The target is a PqqD family protein from Streptomyces: MPLLQLTERTAFDPADGAGILLGGSQGDYFELNPVATLMLQAALRYDTAEEAVSHLRERIDASEDTLREGLADLTAQLAEKRLAEPGRTPTSSS

The starting antibody Fv has heavy (H:) and light (L:) chains, each numbered sequentially: VH: QVQLVQSGAEVKKPGASVKVSCKAFGYTQTFYDTHWVRQAPGQGLEWVGWIMAGLRATNYAQKFQGRVTMTRDTSISTAYMELSRLRSDDTAVYYCARDDGFLSAQIIWGQGTMVTVSS VL: DIQMTQSPSSVSASVGDRVTIACRASESIGIYLNWYQQRPGKAPQLLIYAAKFLESGVPSRFSGSGSGTDFTLTINSLQPEDFATYYCQQHRKEPYTFGGGTKLEIK

Predicted complex (target, then binder):
Amino acid sequence: MPLLQLTERTAFDPADGAGILLGGSQGDYFELNPVATLMLQAALRYDTAEEAVSHLRERIDASEDTLREGLADLTAQLAEKRLAEPGRTPTSSS
Amino acid sequence: QVQLVQSGAEVKKPGASVKVSCKAFGYTQTFYDTHWVRQAPGQGLEWVGWIMAGLRATNYAQKFQGRVTMTRDTSISTAYMELSRLRSDDTAVYYCARDDGFLSAQIIWGQGTMVTVSS
Amino acid sequence: DIQMTQSPSSVSASVGDRVTIACRASESIGIYLNWYQQRPGKAPQLLIYAAKFLESGVPSRFSGSGSGTDFTLTINSLQPEDFATYYCQQHRKEPYTFGGGTKLEIK
Repeated sequence: MPLLQLTERTAFDPADGAGILLGGSQGDYFELNPVATLMLQAALRYDTAEEAVSHLRERIDASEDTLREGLADLTAQLAEKRLAEPGRTPTSSS
Repeated sequence: QVQLVQSGAEVKKPGASVKVSCKAFGYTQTFYDTHWVRQAPGQGLEWVGWIMAGLRATNYAQKFQGRVTMTRDTSISTAYMELSRLRSDDTAVYYCARDDGFLSAQIIWGQGTMVTVSS
Repeated sequence: DIQMTQSPSSVSASVGDRVTIACRASESIGIYLNWYQQRPGKAPQLLIYAAKFLESGVPSRFSGSGSGTDFTLTINSLQPEDFATYYCQQHRKEPYTFGGGTKLEIK
């Protein structure tokens, strides 16, 4: 179960590094900056923040704490716009 | 709300360098991209380049390659553009611009910095 | 570099008028096009992103259309605050070039 799942009406295209999200009740369009695109790809692929952060550190020059904050912020922004929600993993470990 | 405040106006002679700062105030997350755009008096907008947060990557328009350097200091939320070997046709207002979140639906601009190059 | 051609370079109009501004790219940019408004002495502000989506807070009298190479910004029922210069910008391919601008003046 990945860390995040896109909502049913949301599509993600990572493009050539600046990804695109289409979704929401009105068919809204959102662009992701390059770091956000990498973070979303990792969140859709890996089951835990730890795994996602470990992968992201290979690509992004930032501390683990900074990447965790970035993932949390991305998650909050996507949830606010109803584009993604946490995966069904009931227990989180920090 | 995020505000971008740029350093003050500069007057330079040909051949000198200038370094313009762009400081963010308010909540801002760590991973933002900063663009630099200039506007000569009475003219249109010209993209100079950008610095990509987190990837430590920059890309500059070809005409500035070799003369411009873009950096940032995330500890003080400040981006910089340095332009060297100035000429009179570098006289312009220099703007910084960036999004205030991961989803680039909102772009915030600095107030601009006038750089005047006169012989 | 992708060249962005705006037309007209200026337009004179009255409050209440409908104005259309065109922007043409020298090669396809898909929908990677932004429109900006710049009031005299001020920094530009984003109006429209991805060719047609209004930035938060932008009045509904503004609309954008187009894809590929041909794009249009339309302002319905002009207001006094709309007299400004408008720029398109592509962000499909670096350098992220701007159009030459369209100055909208009060008649």

All structures and binding changes described here are computed predictions, not measurements.

Trial 1 mutates F to P at position H:102, and predicted binding suffers relative to the start. In CDR-H3, the phenylalanine lies against target A36, M39, G70, D73 and L74, and its backbone hydrogen-bonds to Q77. The variant cannot be placed reliably, but proline probably covers less of this largely nonpolar surface and constrains the loop. The start remains the running best.

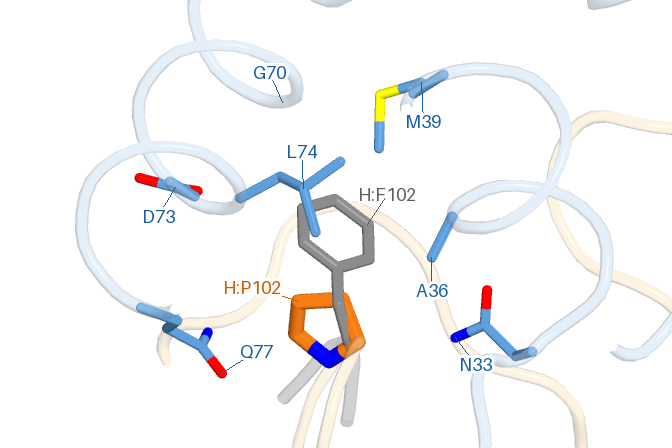
F to P at position H:102 near target A36, M39 and L74, with the old side chain gray, the new one orange and target residues blue. The close-ups each come from a single predicted structure, whose polar contacts are dashed; the text counts only contacts that most of the models share.

Trial 2, R to Y at position H:56, gives a binder predicted to be about as strong as the running best. Tyrosine keeps this CDR-H2 position against target D61 but gives up the salt bridge, suggesting that this charge pair adds little. Arginine stays.

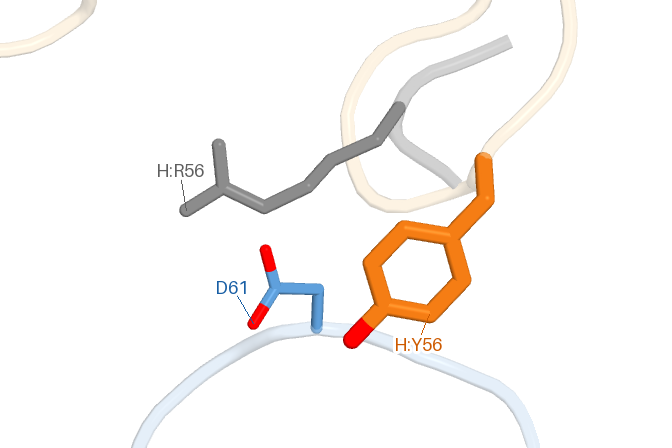
R to Y at position H:56, beside target D61.

Trial 3 combines Q to F at position H:29 with I to E at position L:31, and the variant is predicted to associate more readily. In the first CDR of each chain, H:Q29 grazes target D73 and L:I31 rests on target Y29, whereas neither replacement holds a steady contact. Elsewhere, H:D99 gains a hydrogen bond to target N33, while packing on I60 and K81 is lost. The contacts do not clearly explain the gain. Both mutations are carried forward.

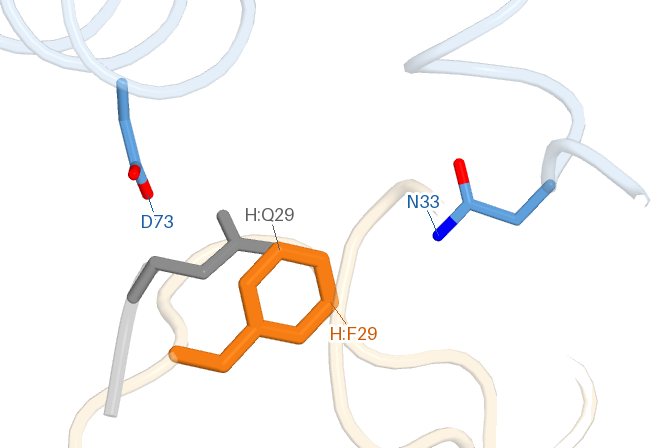
Q to F at position H:29, with target N33 and D73.

In trial 4, the computed change for T to L at position H:30 is a decrease in binding. Threonine only brushes target T66, while leucine reaches M39, I60, A62 and T66. However, neighboring H:F31 loses target V35 and T66, and H:D99 loses its bond to N33. Leucine may compete with the ring for space, and is not kept.

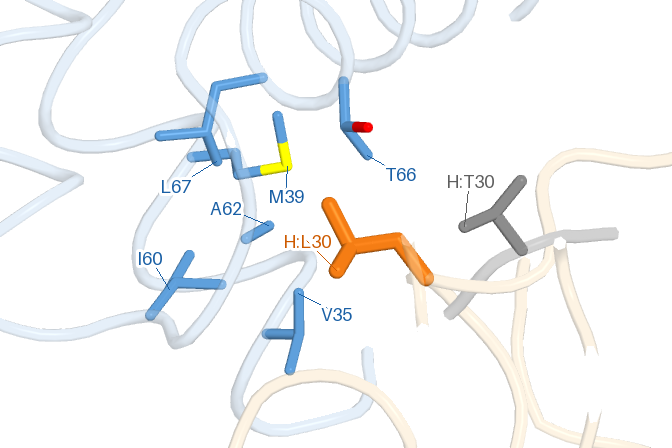
T to L at position H:30, with target M39, I60, A62 and T66.

Under F to M at position H:31, in trial 5, predicted affinity drops sharply. This CDR-H1 ring sits among target helix residues V35, M39, T66, L67 and G70, with its backbone bonded to N33. No dependable pose emerges for methionine, which is nonpolar but may lack the rigid, flat shape the site needs. Phenylalanine stays.

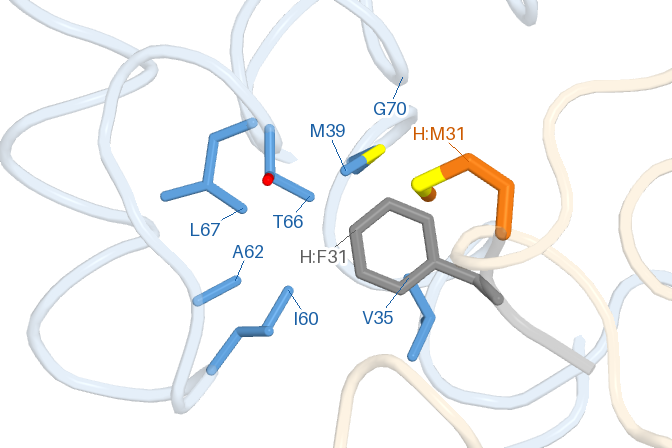
F to M at position H:31, among target V35, M39, T66 and L67.

Trial 6 mutates A to T at position L:50, and modelled binding suffers greatly. The CDR-L2 alanine presses against target Y29. The variant's placement is uncertain, but a larger, branched, polar side chain plausibly fits poorly against that ring. Alanine is retained.

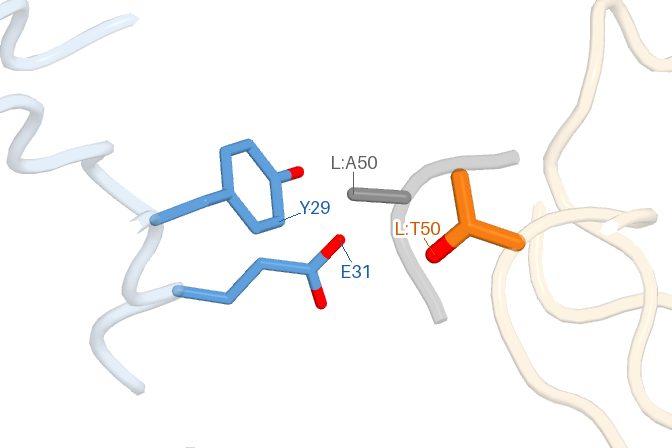
A to T at position L:50, near target Y29 and E31.

Trial 7, G to W at position H:54 with L to Q at position H:55, yields a far weaker predicted binder. In the running best, the glycine backbone hydrogen-bonds to that of target D61, and leucine covers P34, V35 and I60. The variant has no trustworthy pose; added bulk, lost nonpolar packing or both could be responsible. Neither mutation is kept.

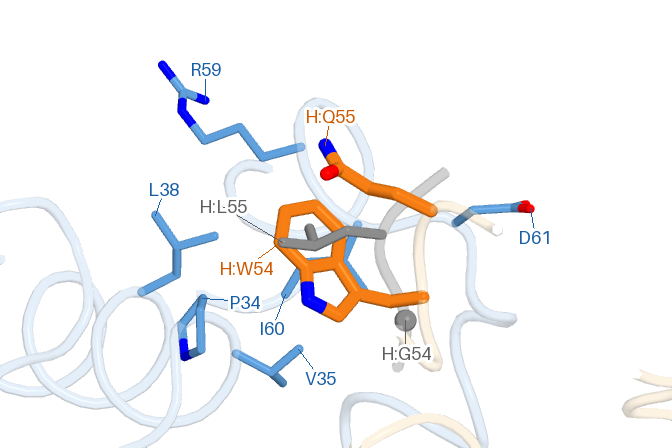
G to W at position H:54 and L to Q at position H:55, with target P34, V35, I60 and D61.

Trial 8 pairs F to M at position H:102 with L to T at position H:103, and the variant is expected to associate much less readily. H:F102 contacts target A36, M39 and L74, and H:L103 contacts F30, L32, Q77 and L78. Smaller side chains probably underfill this hydrophobic surface, although the new contacts cannot be assigned. Both mutations are dropped.

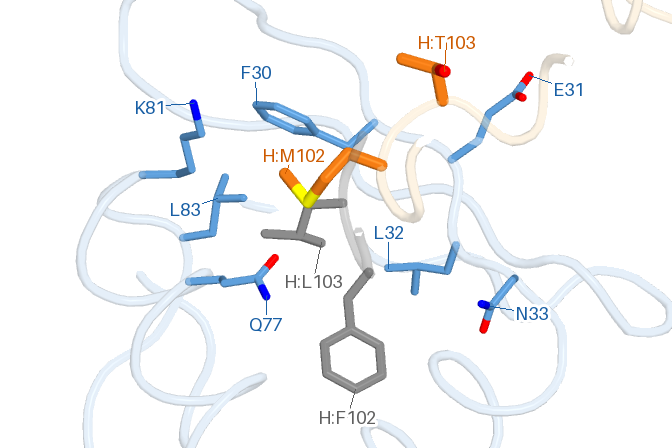
F to M at position H:102 and L to T at position H:103, overlaid on the earlier pose near target F30, L32 and Q77.

In trial 9, the predicted change for Y to S at position L:32 is an increase in binding. Tyrosine lies on target I20, whereas serine merely skims E31. L:Y49 lets go of target Y29, and the H:S104 backbone gains a hydrogen bond to Q77, so the benefit may be indirect. Serine joins the running best.

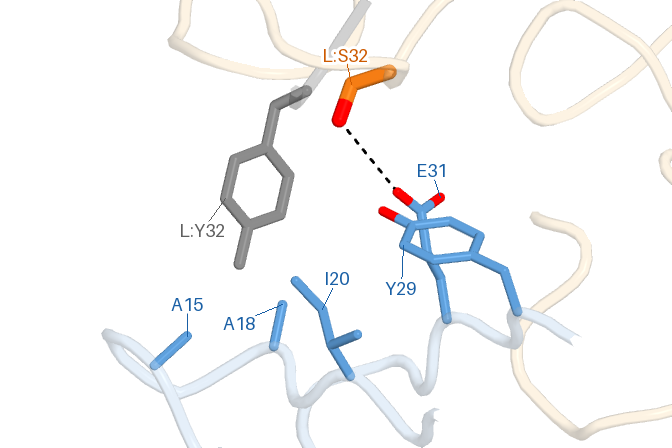
Y to S at position L:32, with target I20, Y29 and E31.

Under T to P at position H:28 and F to V at position L:53, in trial 10, computed affinity falls steeply. Threonine's faint contact with target T66 and phenylalanine's packing on Y29 both disappear. L:A50 also leaves target Y29, and H:D99 loses its bond to N33. Lost aromatic packing is a plausible cause, but proline may contribute. The pair is discarded.

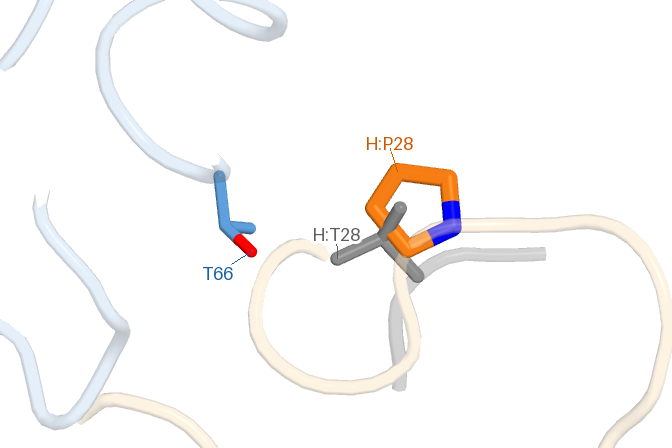
T to P at position H:28, beside target T66.

Trial 11 mutates Y to Q at position H:32, and predicted binding suffers badly. Either residue only grazes target N33, yet H:L55 loses target P34, framework H:R72 its salt bridge to D61, and H:D99 its bond to N33. The tyrosine may brace the surrounding loops, and it stays.

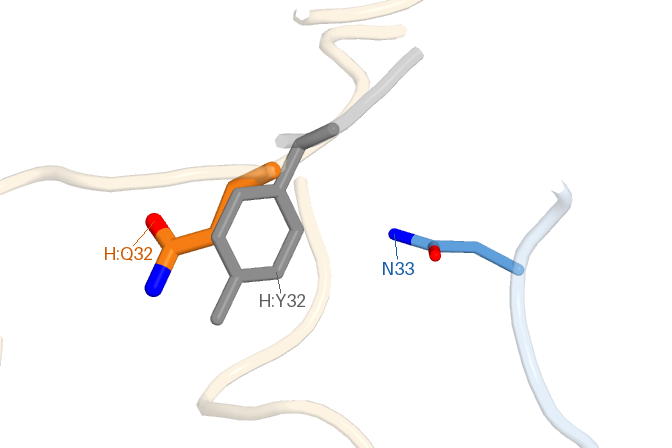
Y to Q at position H:32, beside target N33.

Trial 12, F to M at position H:31 with R to N at position H:56, gives a much weaker modelled binder. Methionine keeps most of the ring's contacts but misses target L67, asparagine leaves D61, and H:F102 loses V35 and M39. Trial 5 suggests that methionine could account for the decline, though asparagine is untested alone. Neither is adopted.

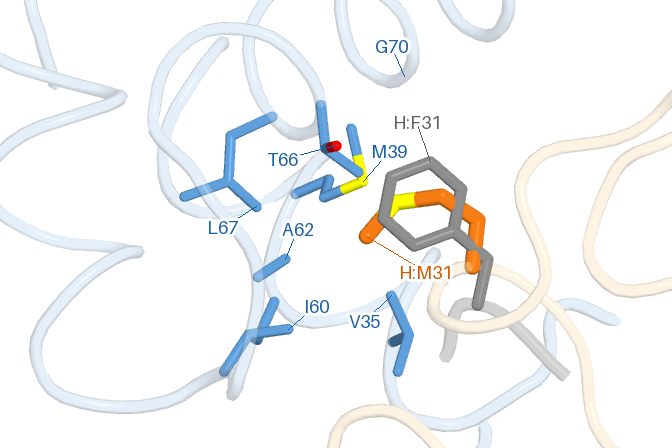
F to M at position H:31, with target V35, M39, L67 and G70.

With L to Q at position H:103, the trial 13 variant is predicted to associate far less readily. Leucine nestles against target F30, L32, Q77, L78 and K81, while glutamine just brushes E31. H:F102 shifts toward the vacated patch, abandoning target V35, A36 and M39. A polar amide seems ill suited to this greasy site, and leucine remains.

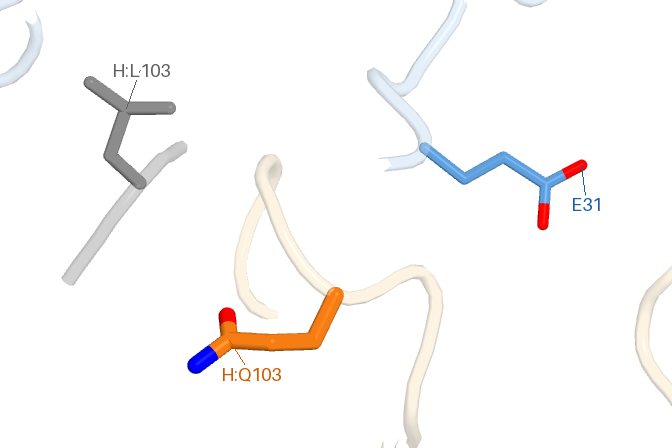
L to Q at position H:103 near target E31, with the earlier binder overlaid on the new pose.

In trial 14, the computed change for D to I at position H:33 is an increase in binding. Both residues touch target N33 and P34 only lightly. H:M52 gains target V35 and H:L55 gains I60, while H:R56 stops packing on D61. Removing a charge beside the target's proline may make this edge easier to bury. Isoleucine is carried forward.

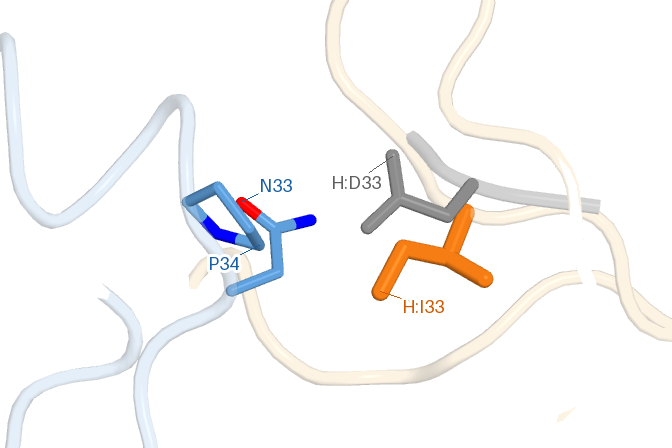
D to I at position H:33, with target N33 and P34.

Under G to R at position H:54, in trial 15, predicted affinity goes far down. The backbone hydrogen bond to target D61 gives way to glancing contacts with I60, D61 and A62, and H:G101 loses its backbone bond to N33. Glycine's close approach appears more valuable than a positive charge near the target's aspartate. Glycine stays.

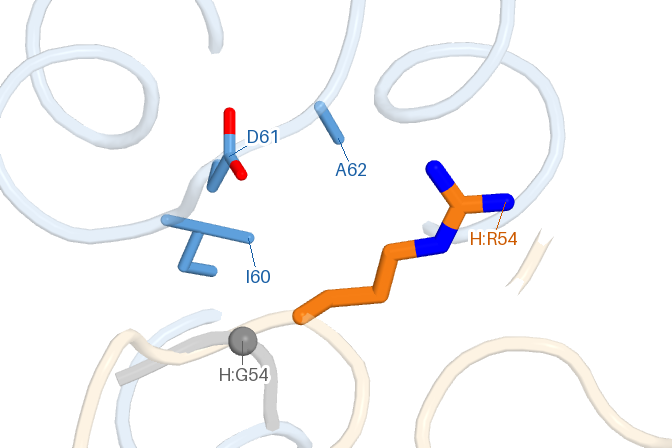
G to R at position H:54, with target I60, D61 and A62.

Trial 16 mutates M to I at position H:52 and S to Y at position L:32, and predicted binding improves. Isoleucine keeps target P34 but releases V35, while the restored tyrosine turns a faint touch on E31 into packing on I20 and E31. Since serine is preferred in trial 9, either isoleucine supplies the gain or tyrosine's value depends on its surroundings. Both enter the running best.

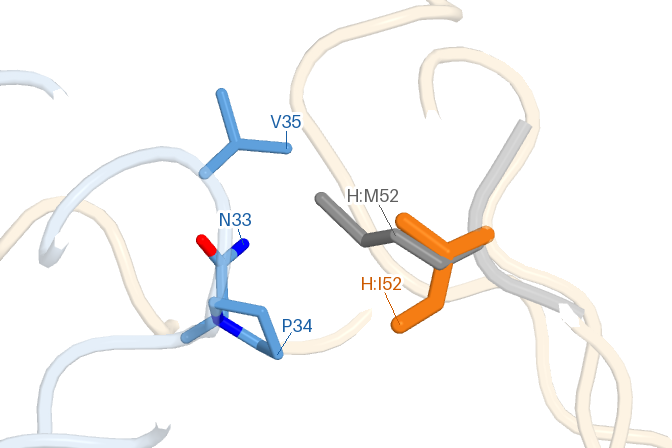
M to I at position H:52, with target N33, P34 and V35.

Trial 17, D to N at position H:99 with G to S at position H:101, produces a far weaker predicted binder. Both original residues hydrogen-bond to target N33, glycine through its backbone. Asparagine makes no lasting contact, serine bonds to target Q77 instead, and H:L103 loses L32 and L74. CDR-H3 appears to slip, though neither mutation can be singled out. Both are rejected.

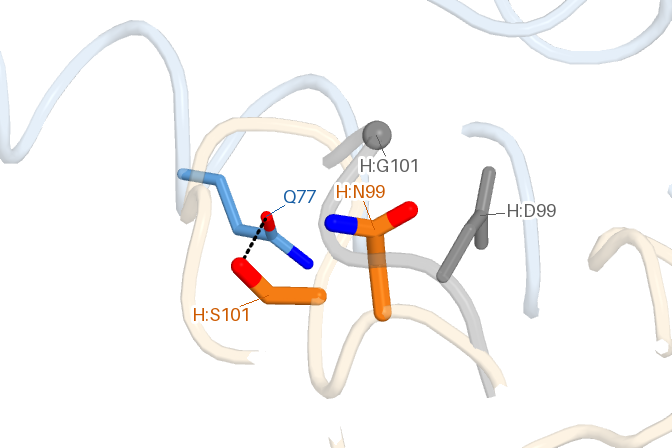
D to N at position H:99 and G to S at position H:101 near target Q77, with the earlier binder overlaid on the new pose.

Under F to I at position H:31, in trial 18, expected affinity falls sharply. Phenylalanine spans target V35, M39, T66, L67 and G70, while the isoleucine variant cannot be positioned with confidence. As with methionine, hydrophobicity alone seems insufficient, and the ring is kept.

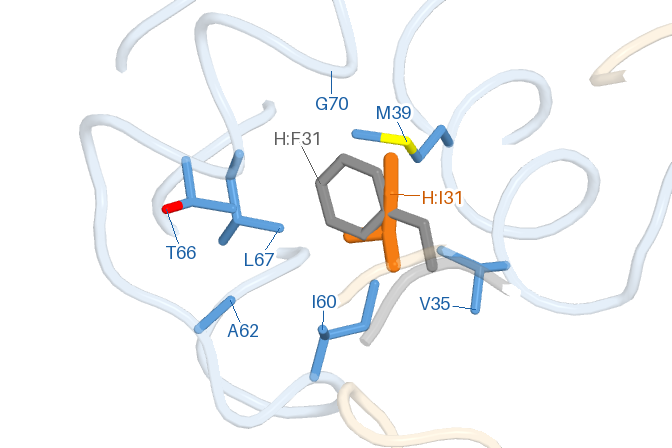
F to I at position H:31, among target V35, M39, T66 and L67.

The best design overall is that of trial 16, with a confident modelled interface and far better predicted binding than the start. It differs from the start by H:F29, H:I33, H:I52 and L:E31: VH: QVQLVQSGAEVKKPGASVKVSCKAFGYTFTFYITHWVRQAPGQGLEWVGWIIAGLRATNYAQKFQGRVTMTRDTSISTAYMELSRLRSDDTAVYYCARDDGFLSAQIIWGQGTMVTVSS VL: DIQMTQSPSSVSASVGDRVTIACRASESIGEYLNWYQQRPGKAPQLLIYAAKFLESGVPSRFSGSGSGTDFTLTINSLQPEDFATYYCQQHRKEPYTFGGGTKLEIK

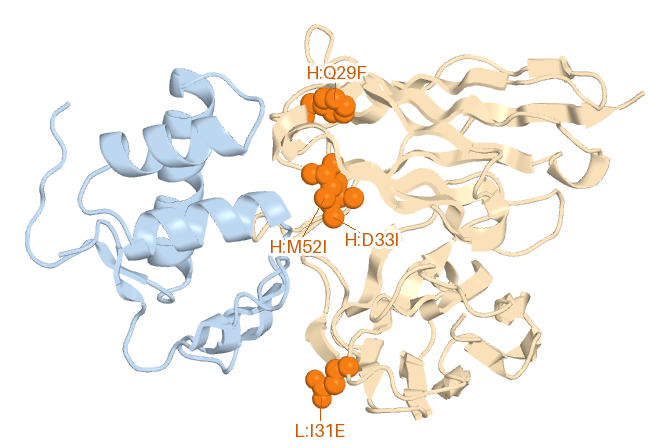
The final complex, with the target pale blue, the binder pale orange and side chains that differ from the start as orange spheres.

The predictions favor a binder that covers this target's nonpolar surfaces with well-fitting side chains: phenylalanine at H:31 against target V35, M39 and L67, phenylalanine at H:102 against A36, M39 and L74, and leucine at H:103 against F30, L32 and L78. Around these, they favor glycine at H:54 for a backbone bond to target D61, and H:D99 with H:G101 for hydrogen bonds to N33. Nonpolar residues at H:33, H:52 and H:55 line target P34, V35 and I60, while small L:A50 and aromatic L:F53 meet Y29. Tyrosine is preferred to glutamine at H:32 despite little direct contact, whereas H:56 accepts arginine or tyrosine.

The predictions disfavor exchanging the central rings for nonaromatic side chains, placing polar residues at H:103, and adding bulk at H:30, H:54 or L:50.